# Shaping a minibinder against the Mu-like prophage protein Com

The target is the Mu-like prophage protein Com from Bacillota, possibly a single domain of it.

Target sequence: MNKERTELNKGNVIEIRCKKCNKLMMEYFVCGDDSAVALQNIGIKCDRCKRVMMLKKYSEGMMKEHSENGTFRI

Starting 76-residue minibinder: GKKPTYYVFIQYDKKSGKYLVIFGEADEEEDYEDMKEEVYNTLEEAEAAVKRIADEYYREYGVIVSVGRFFYYLNQ

The binder's first strand lies against the target's strands, with Y7 on target M54, F9 on target G43, I44, V52 and M54, and Q11 hydrogen-bonded to the backbone of target K45. Binder loops pair backbone to backbone with the target, Y32 with V52 and R69 with N41.

Every structure and outcome here is computed and awaits experimental testing. Replacements are always in the binder, and each design builds on the best so far, the incumbent.

## The face around target V52 and M54

Problem: Would E28→Q, Y32→L and G68→K together mature affinity?

Solution: No, they are predicted to erode it. Y32 pairs with target V52, while E28 and G68 only graze the target. The variant has no reliable pose, so the cause is unclear.

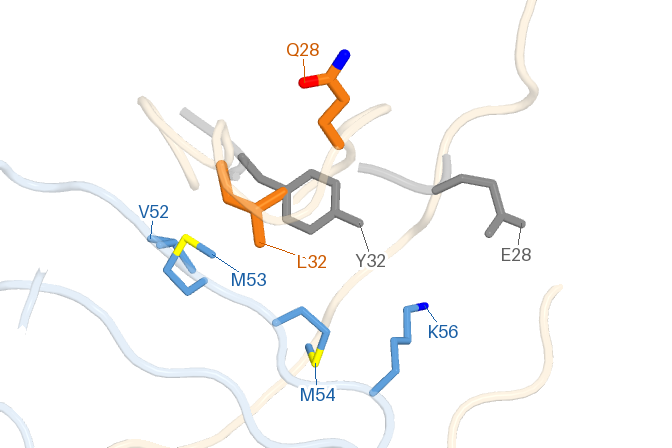
Y32→L and E28→Q near target V52, M54 and K56, with old side chains gray, new ones orange and target residues blue. The close-ups each come from a single predicted structure, whose polar contacts are dashed; only those that persist from model to model count as bonds in the text.

Problem: Is a design with E28→R, M35→R and E37→D worse at binding than the incumbent?

Solution: Yes, it is predicted to be worse, and its placement is uncertain. M35 rests on target V52, and E37 forms a salt bridge with target K45. Arginines may be unwelcome on this lysine-rich surface, and aspartate may be too short for the bridge.

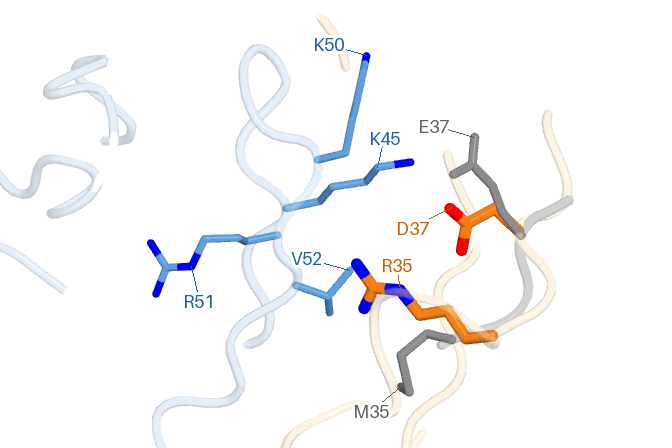
M35→R and E37→D, laid onto the earlier pose, near target K45, R51 and V52.

Problem: How would you characterise binding after F9→V, E28→K and E37→D?

Solution: Binding is modelled as impaired, with no dependable pose. Valine probably cannot fill the space of the F9 ring, though the shortened acid or a new lysine near target K56 could also contribute.

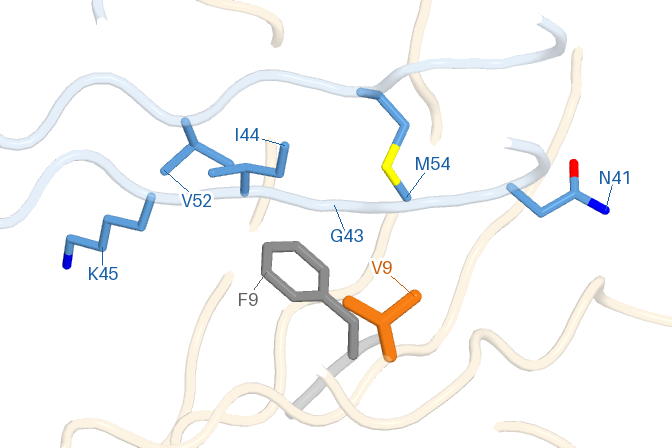
F9→V beside target G43, I44, V52 and M54.

Problem: With F9→M, E28→D and Y32→F, does binding match, exceed or fall short of the incumbent's?

Solution: It is predicted to fall short, again without a settled pose. Flexible methionine may cover target G43 less well than a flat ring, but its effect is not isolated.

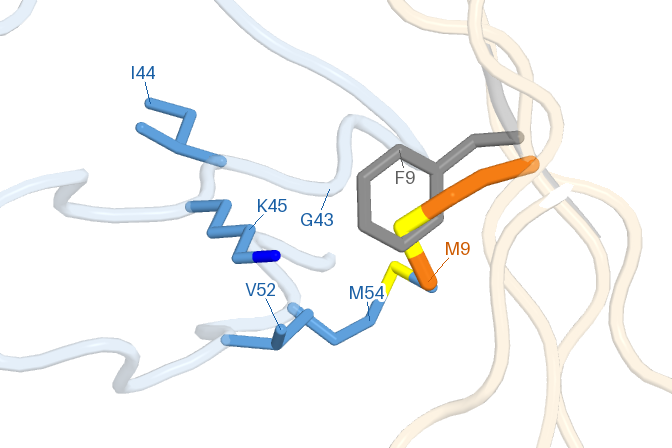
F9→M beside target G43, I44, V52 and M54.

Problem: Are E28→W, S66→E and Q76→M likely to harm binding?

Solution: No, a large benefit is predicted, and this design becomes the incumbent. Where E28 merely brushes target K56, W28 packs against target N41, M54, L55 and K56. Its broad ring plausibly shields that patch from water. E66 hydrogen-bonds to target N41, and Y7 gains bonds to target N41 and G43. F9 leaves target M54, and M76 finds no lasting contact. The credit belongs to the set.

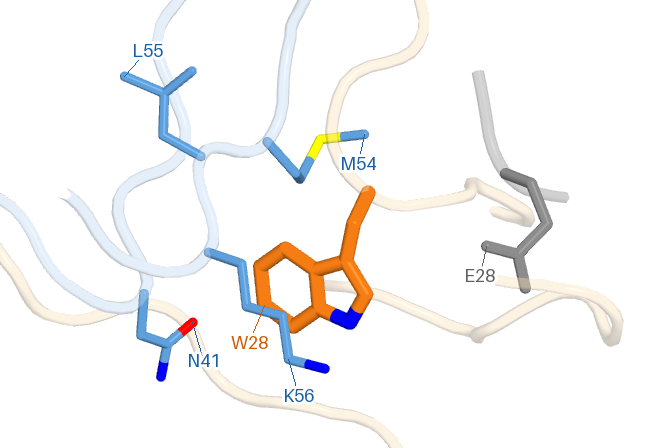
E28→W near target N41, M54, L55 and K56, with the old binder laid onto the new pose.

Problem: What is the binding verdict on Y7→H with W28→E?

Solution: Unfavorable, with much weaker predicted binding. H7 still touches target M54 but loses the hydrogen bonds to target N41 and G43, and glutamate gives up the tryptophan's packing. The binder shifts, and E29 loses its backbone pairing with target M54.

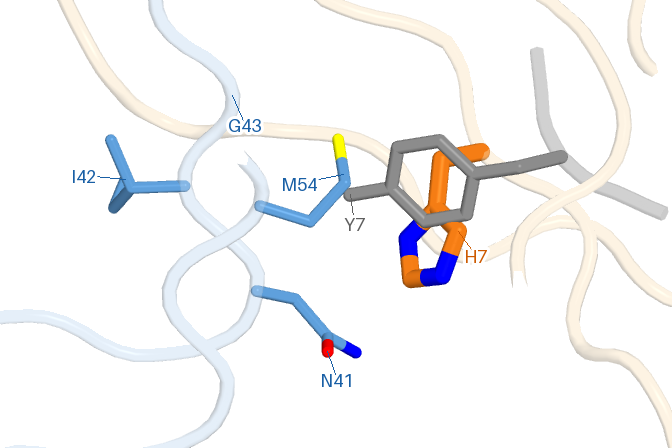
Y7→H beside target N41, G43 and M54.

## The loop along target R51 to Y58

Problem: Would E29→Q, Y32→Q and M35→A count as affinity-maturing?

Solution: No, modelled affinity drops. Q32 and A35 still reach target V52, but Q29 loses all of E29's hold on target M54, L55, K56 and Y58. The binder moves, E30 takes over some of those bonds, and Y7 loses its own. The acid at 29 may help hold the loop in register.

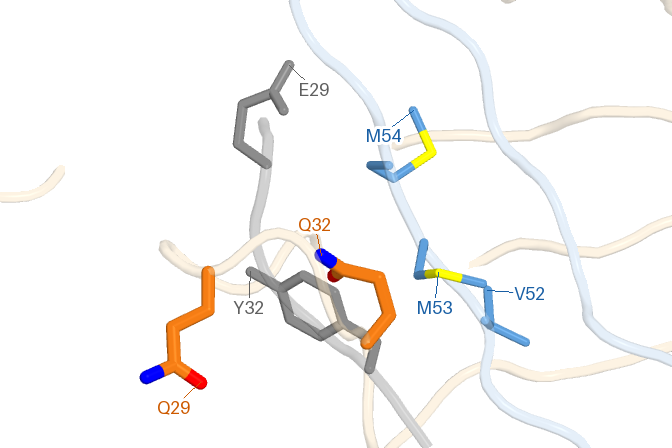
Y32→Q and E29→Q near target V52, M53 and M54, with the old binder laid onto the new pose.

Problem: Is the variant with D27→Y, D31→N and F71→N a poorer binder than the incumbent?

Solution: No, it is predicted to be far better and takes over as incumbent. Y27 hardly meets the target, N31 gives up salt bridges to target K19 and R51, and N71 keeps target I42 but loses target M26. These local contacts do not explain the gain. Changes elsewhere may: T5 reaches target M54, E33 forms a salt bridge with target K20, and N75 pairs with the backbone of target M25.

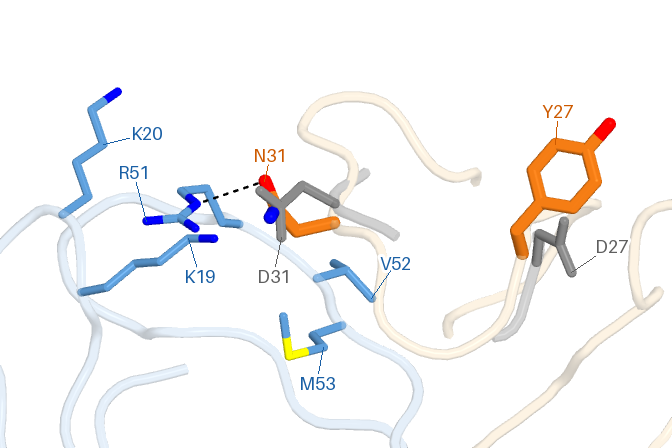
D31→N and D27→Y near target K19, K20, R51 and V52.

Problem: What happens to binding with K15→H, E29→M and Y73→I?

Solution: It is predicted to be severely impaired, leaving no trustworthy pose. K15 has no stable contact to lose. Methionine cannot replicate E29's polar side-chain bonds, and isoleucine may not cover target M26, Y28 and L39 as Y73 does.

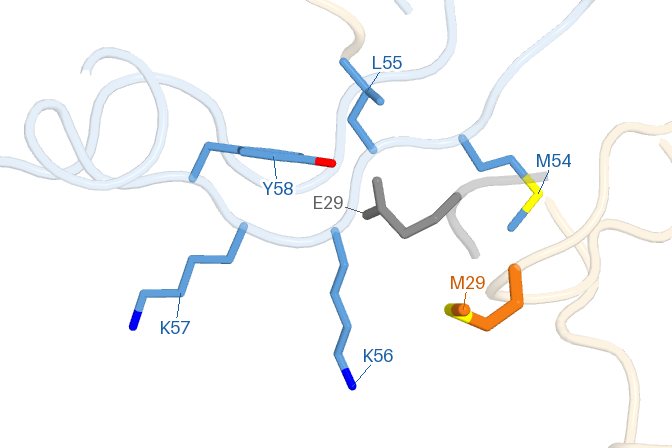
E29→M, laid onto the earlier pose, near target M54, K56 and Y58.

## The strands around target N41 and I44

Problem: Do F9→S, W28→Q and L74→A retain, exceed or fall short of the incumbent's binding?

Solution: They fall far short in the prediction, and no convincing pose emerges. F9 and L74 both lean on target I44, and W28 covers the target M54 patch. Shrinking all three probably removes too much nonpolar surface.

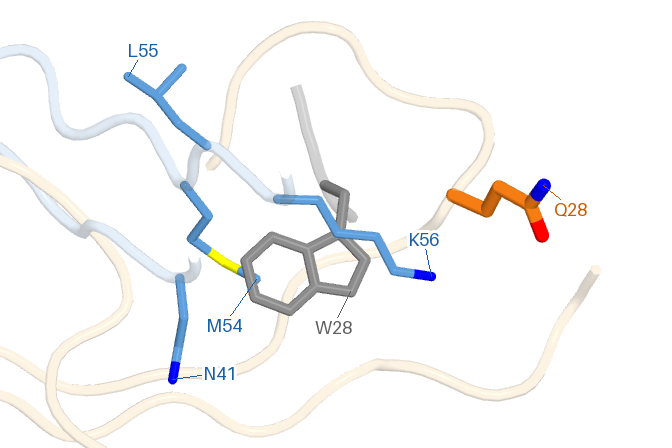
W28→Q, laid onto the earlier pose, near target N41, M54, L55 and K56.

Problem: Should we expect Q11→L, Y27→F and G68→Y to be harmful?

Solution: Yes, the computed harm is large and the pose unresolved. Leucine cannot make Q11's hydrogen bond to target K45, and tyrosine at 68 may crowd the loop beside target N41. Y27 has little contact at stake.

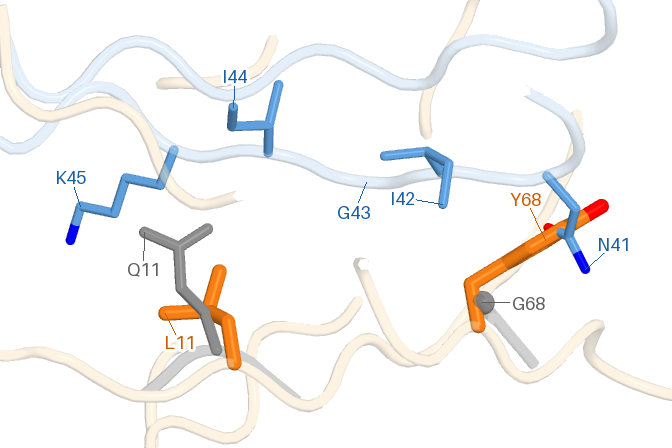
Q11→L and G68→Y, laid onto the earlier pose, near target N41, G43 and K45.

Problem: What is the verdict on E66→Q, F70→L and L74→D?

Solution: Unfavorable, as binding is expected to be far weaker. Q66 keeps the bond to target N41, and L70 loses only a glancing touch. D74 abandons target I44, while N75 loses target M25 and M76 loses target C46 and D47. A charge facing a nonpolar patch may peel the tail away.

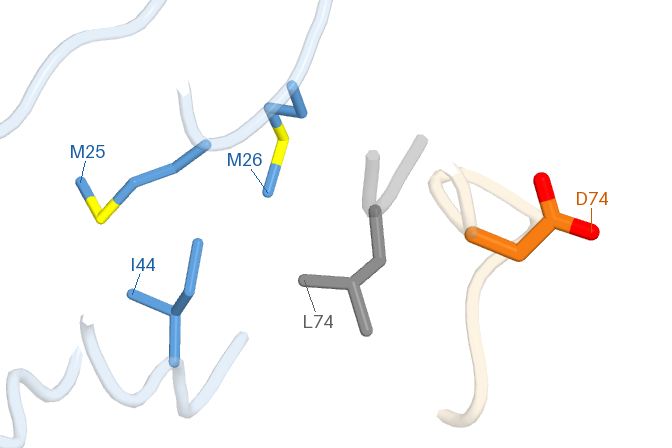
L74→D near target M25, M26 and I44.

## The loops and their supporting contacts

Problem: Would K3→R with E29→D mature affinity?

Solution: Yes, predicted affinity improves, making this the incumbent. Position 3 stays clear of the target. D29 gives up packing on target L55 but keeps the hydrogen bonds to target M54, K56 and Y58, perhaps with less flexibility to restrain. Y73 and N75 also gain contact with target E27.

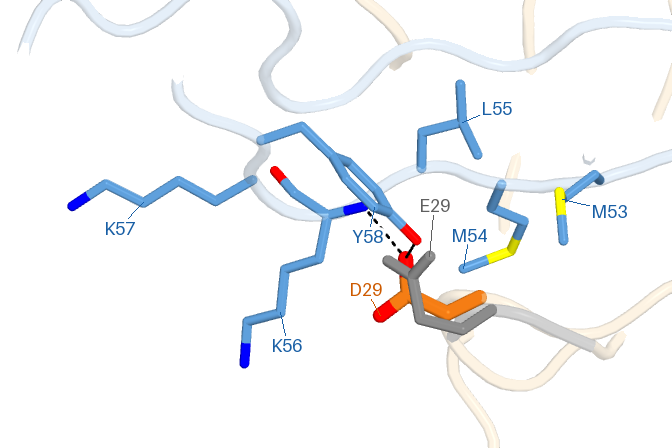
E29→D beside target M54, L55, K56 and Y58.

Problem: Does a design with Y7→F, E33→D and G68→F bind worse than the incumbent?

Solution: Yes, far worse in the model. Lacking the hydroxyl, F7 loses its bonds to target N41 and G43, and D33 loses faint contacts. F68 reaches target M54, but its neighbors V67 and R69 lose their backbone bonds to target N41, suggesting that bulk distorts this loop.

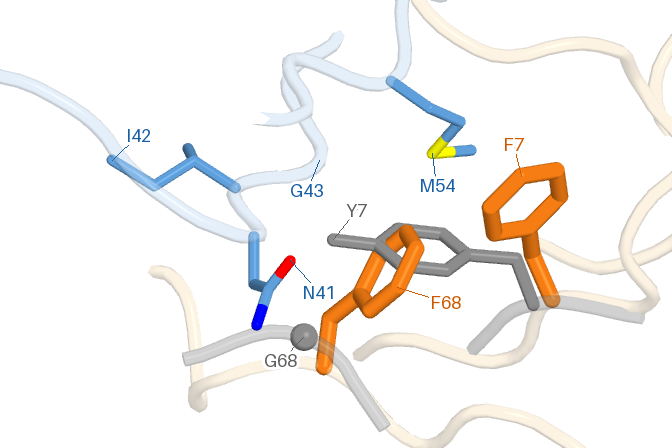
Y7→F and G68→F near target N41, G43 and M54.

Problem: How does binding fare with Q11→E and W28→D?

Solution: It is predicted to be heavily impaired, with no credible pose. Nearby target lysines might seem to invite acids. However, glutamate lacks Q11's hydrogen-bond donor, and aspartate is unlikely to replace W28's broad packing.

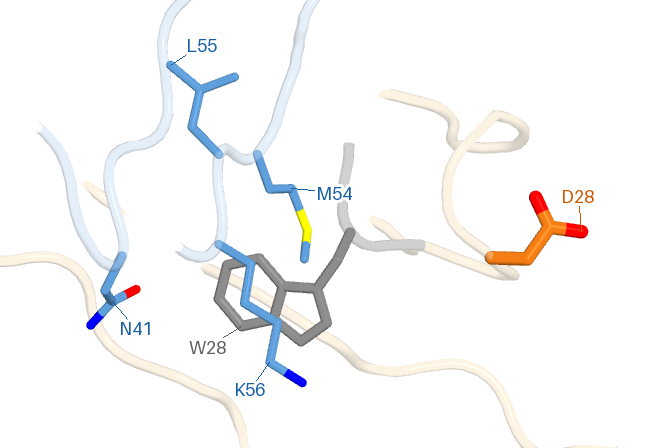
W28→D, laid onto the earlier pose, near target N41, M54, L55 and K56.

Problem: Do Y32→L and N71→M equal, beat or trail the incumbent?

Solution: They trail it badly in predicted binding. L32 keeps the backbone bond to target V52 and adds packing, and M71 still touches target I42. Yet Y73 loses target M26 and E27, so the cost may lie in a displaced tail.

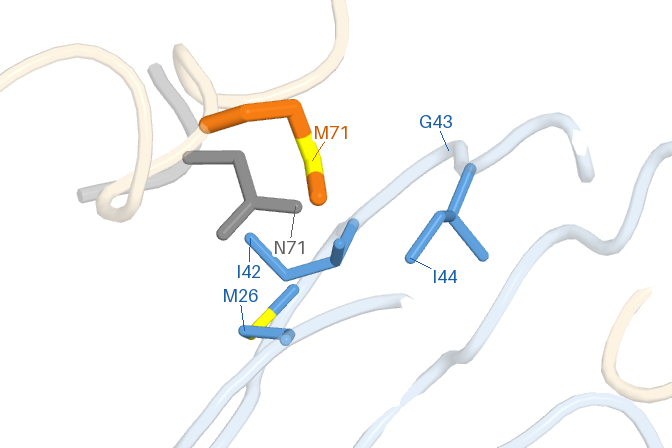
N71→M near target M26, I42 and I44.

## What this target wants

The best design carries K3→R, D27→Y, E28→W, E29→D, D31→N, S66→E, F71→N and Q76→M. It is predicted to bind far better than the start, with a confidently modelled interface.

Final sequence: GKRPTYYVFIQYDKKSGKYLVIFGEAYWDENYEDMKEEVYNTLEEAEAAVKRIADEYYREYGVIVEVGRFNYYLNM

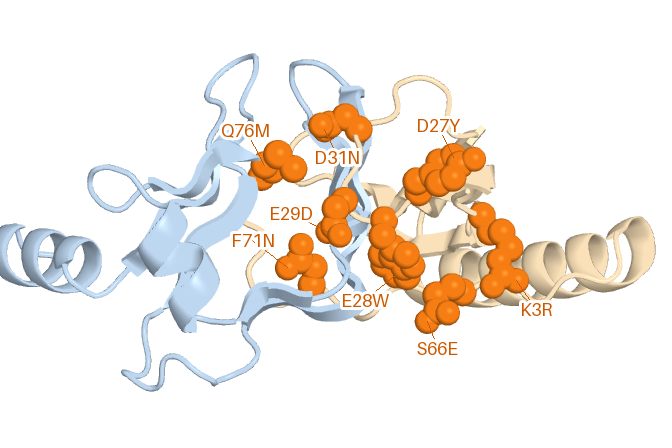
The final complex, with the target pale blue, the binder pale orange and side chains that differ from the start as orange spheres.

Because replacements come in groups, each position's role is an inference. The predictions favor aromatic cover of the target's strands: tryptophan at 28 over target M54 to K56, phenylalanine at 9 over target G43, I44 and V52, and tyrosine at 7, hydrogen-bonded to target N41 and G43. They favor glutamine at 11 and glutamate at 37 against target K45, and an acid, preferably aspartate, at 29 beside target Y58.

They also favor backbone pairing by binder residues 29, 32, 69, 73 and 75, with asparagine at 71 and with Y73, L74 and M76 packing the tail onto the target. They argue against shrinking the aromatic residues, removing the Y7 hydroxyl, putting bulk at G68 or placing a charge at 74.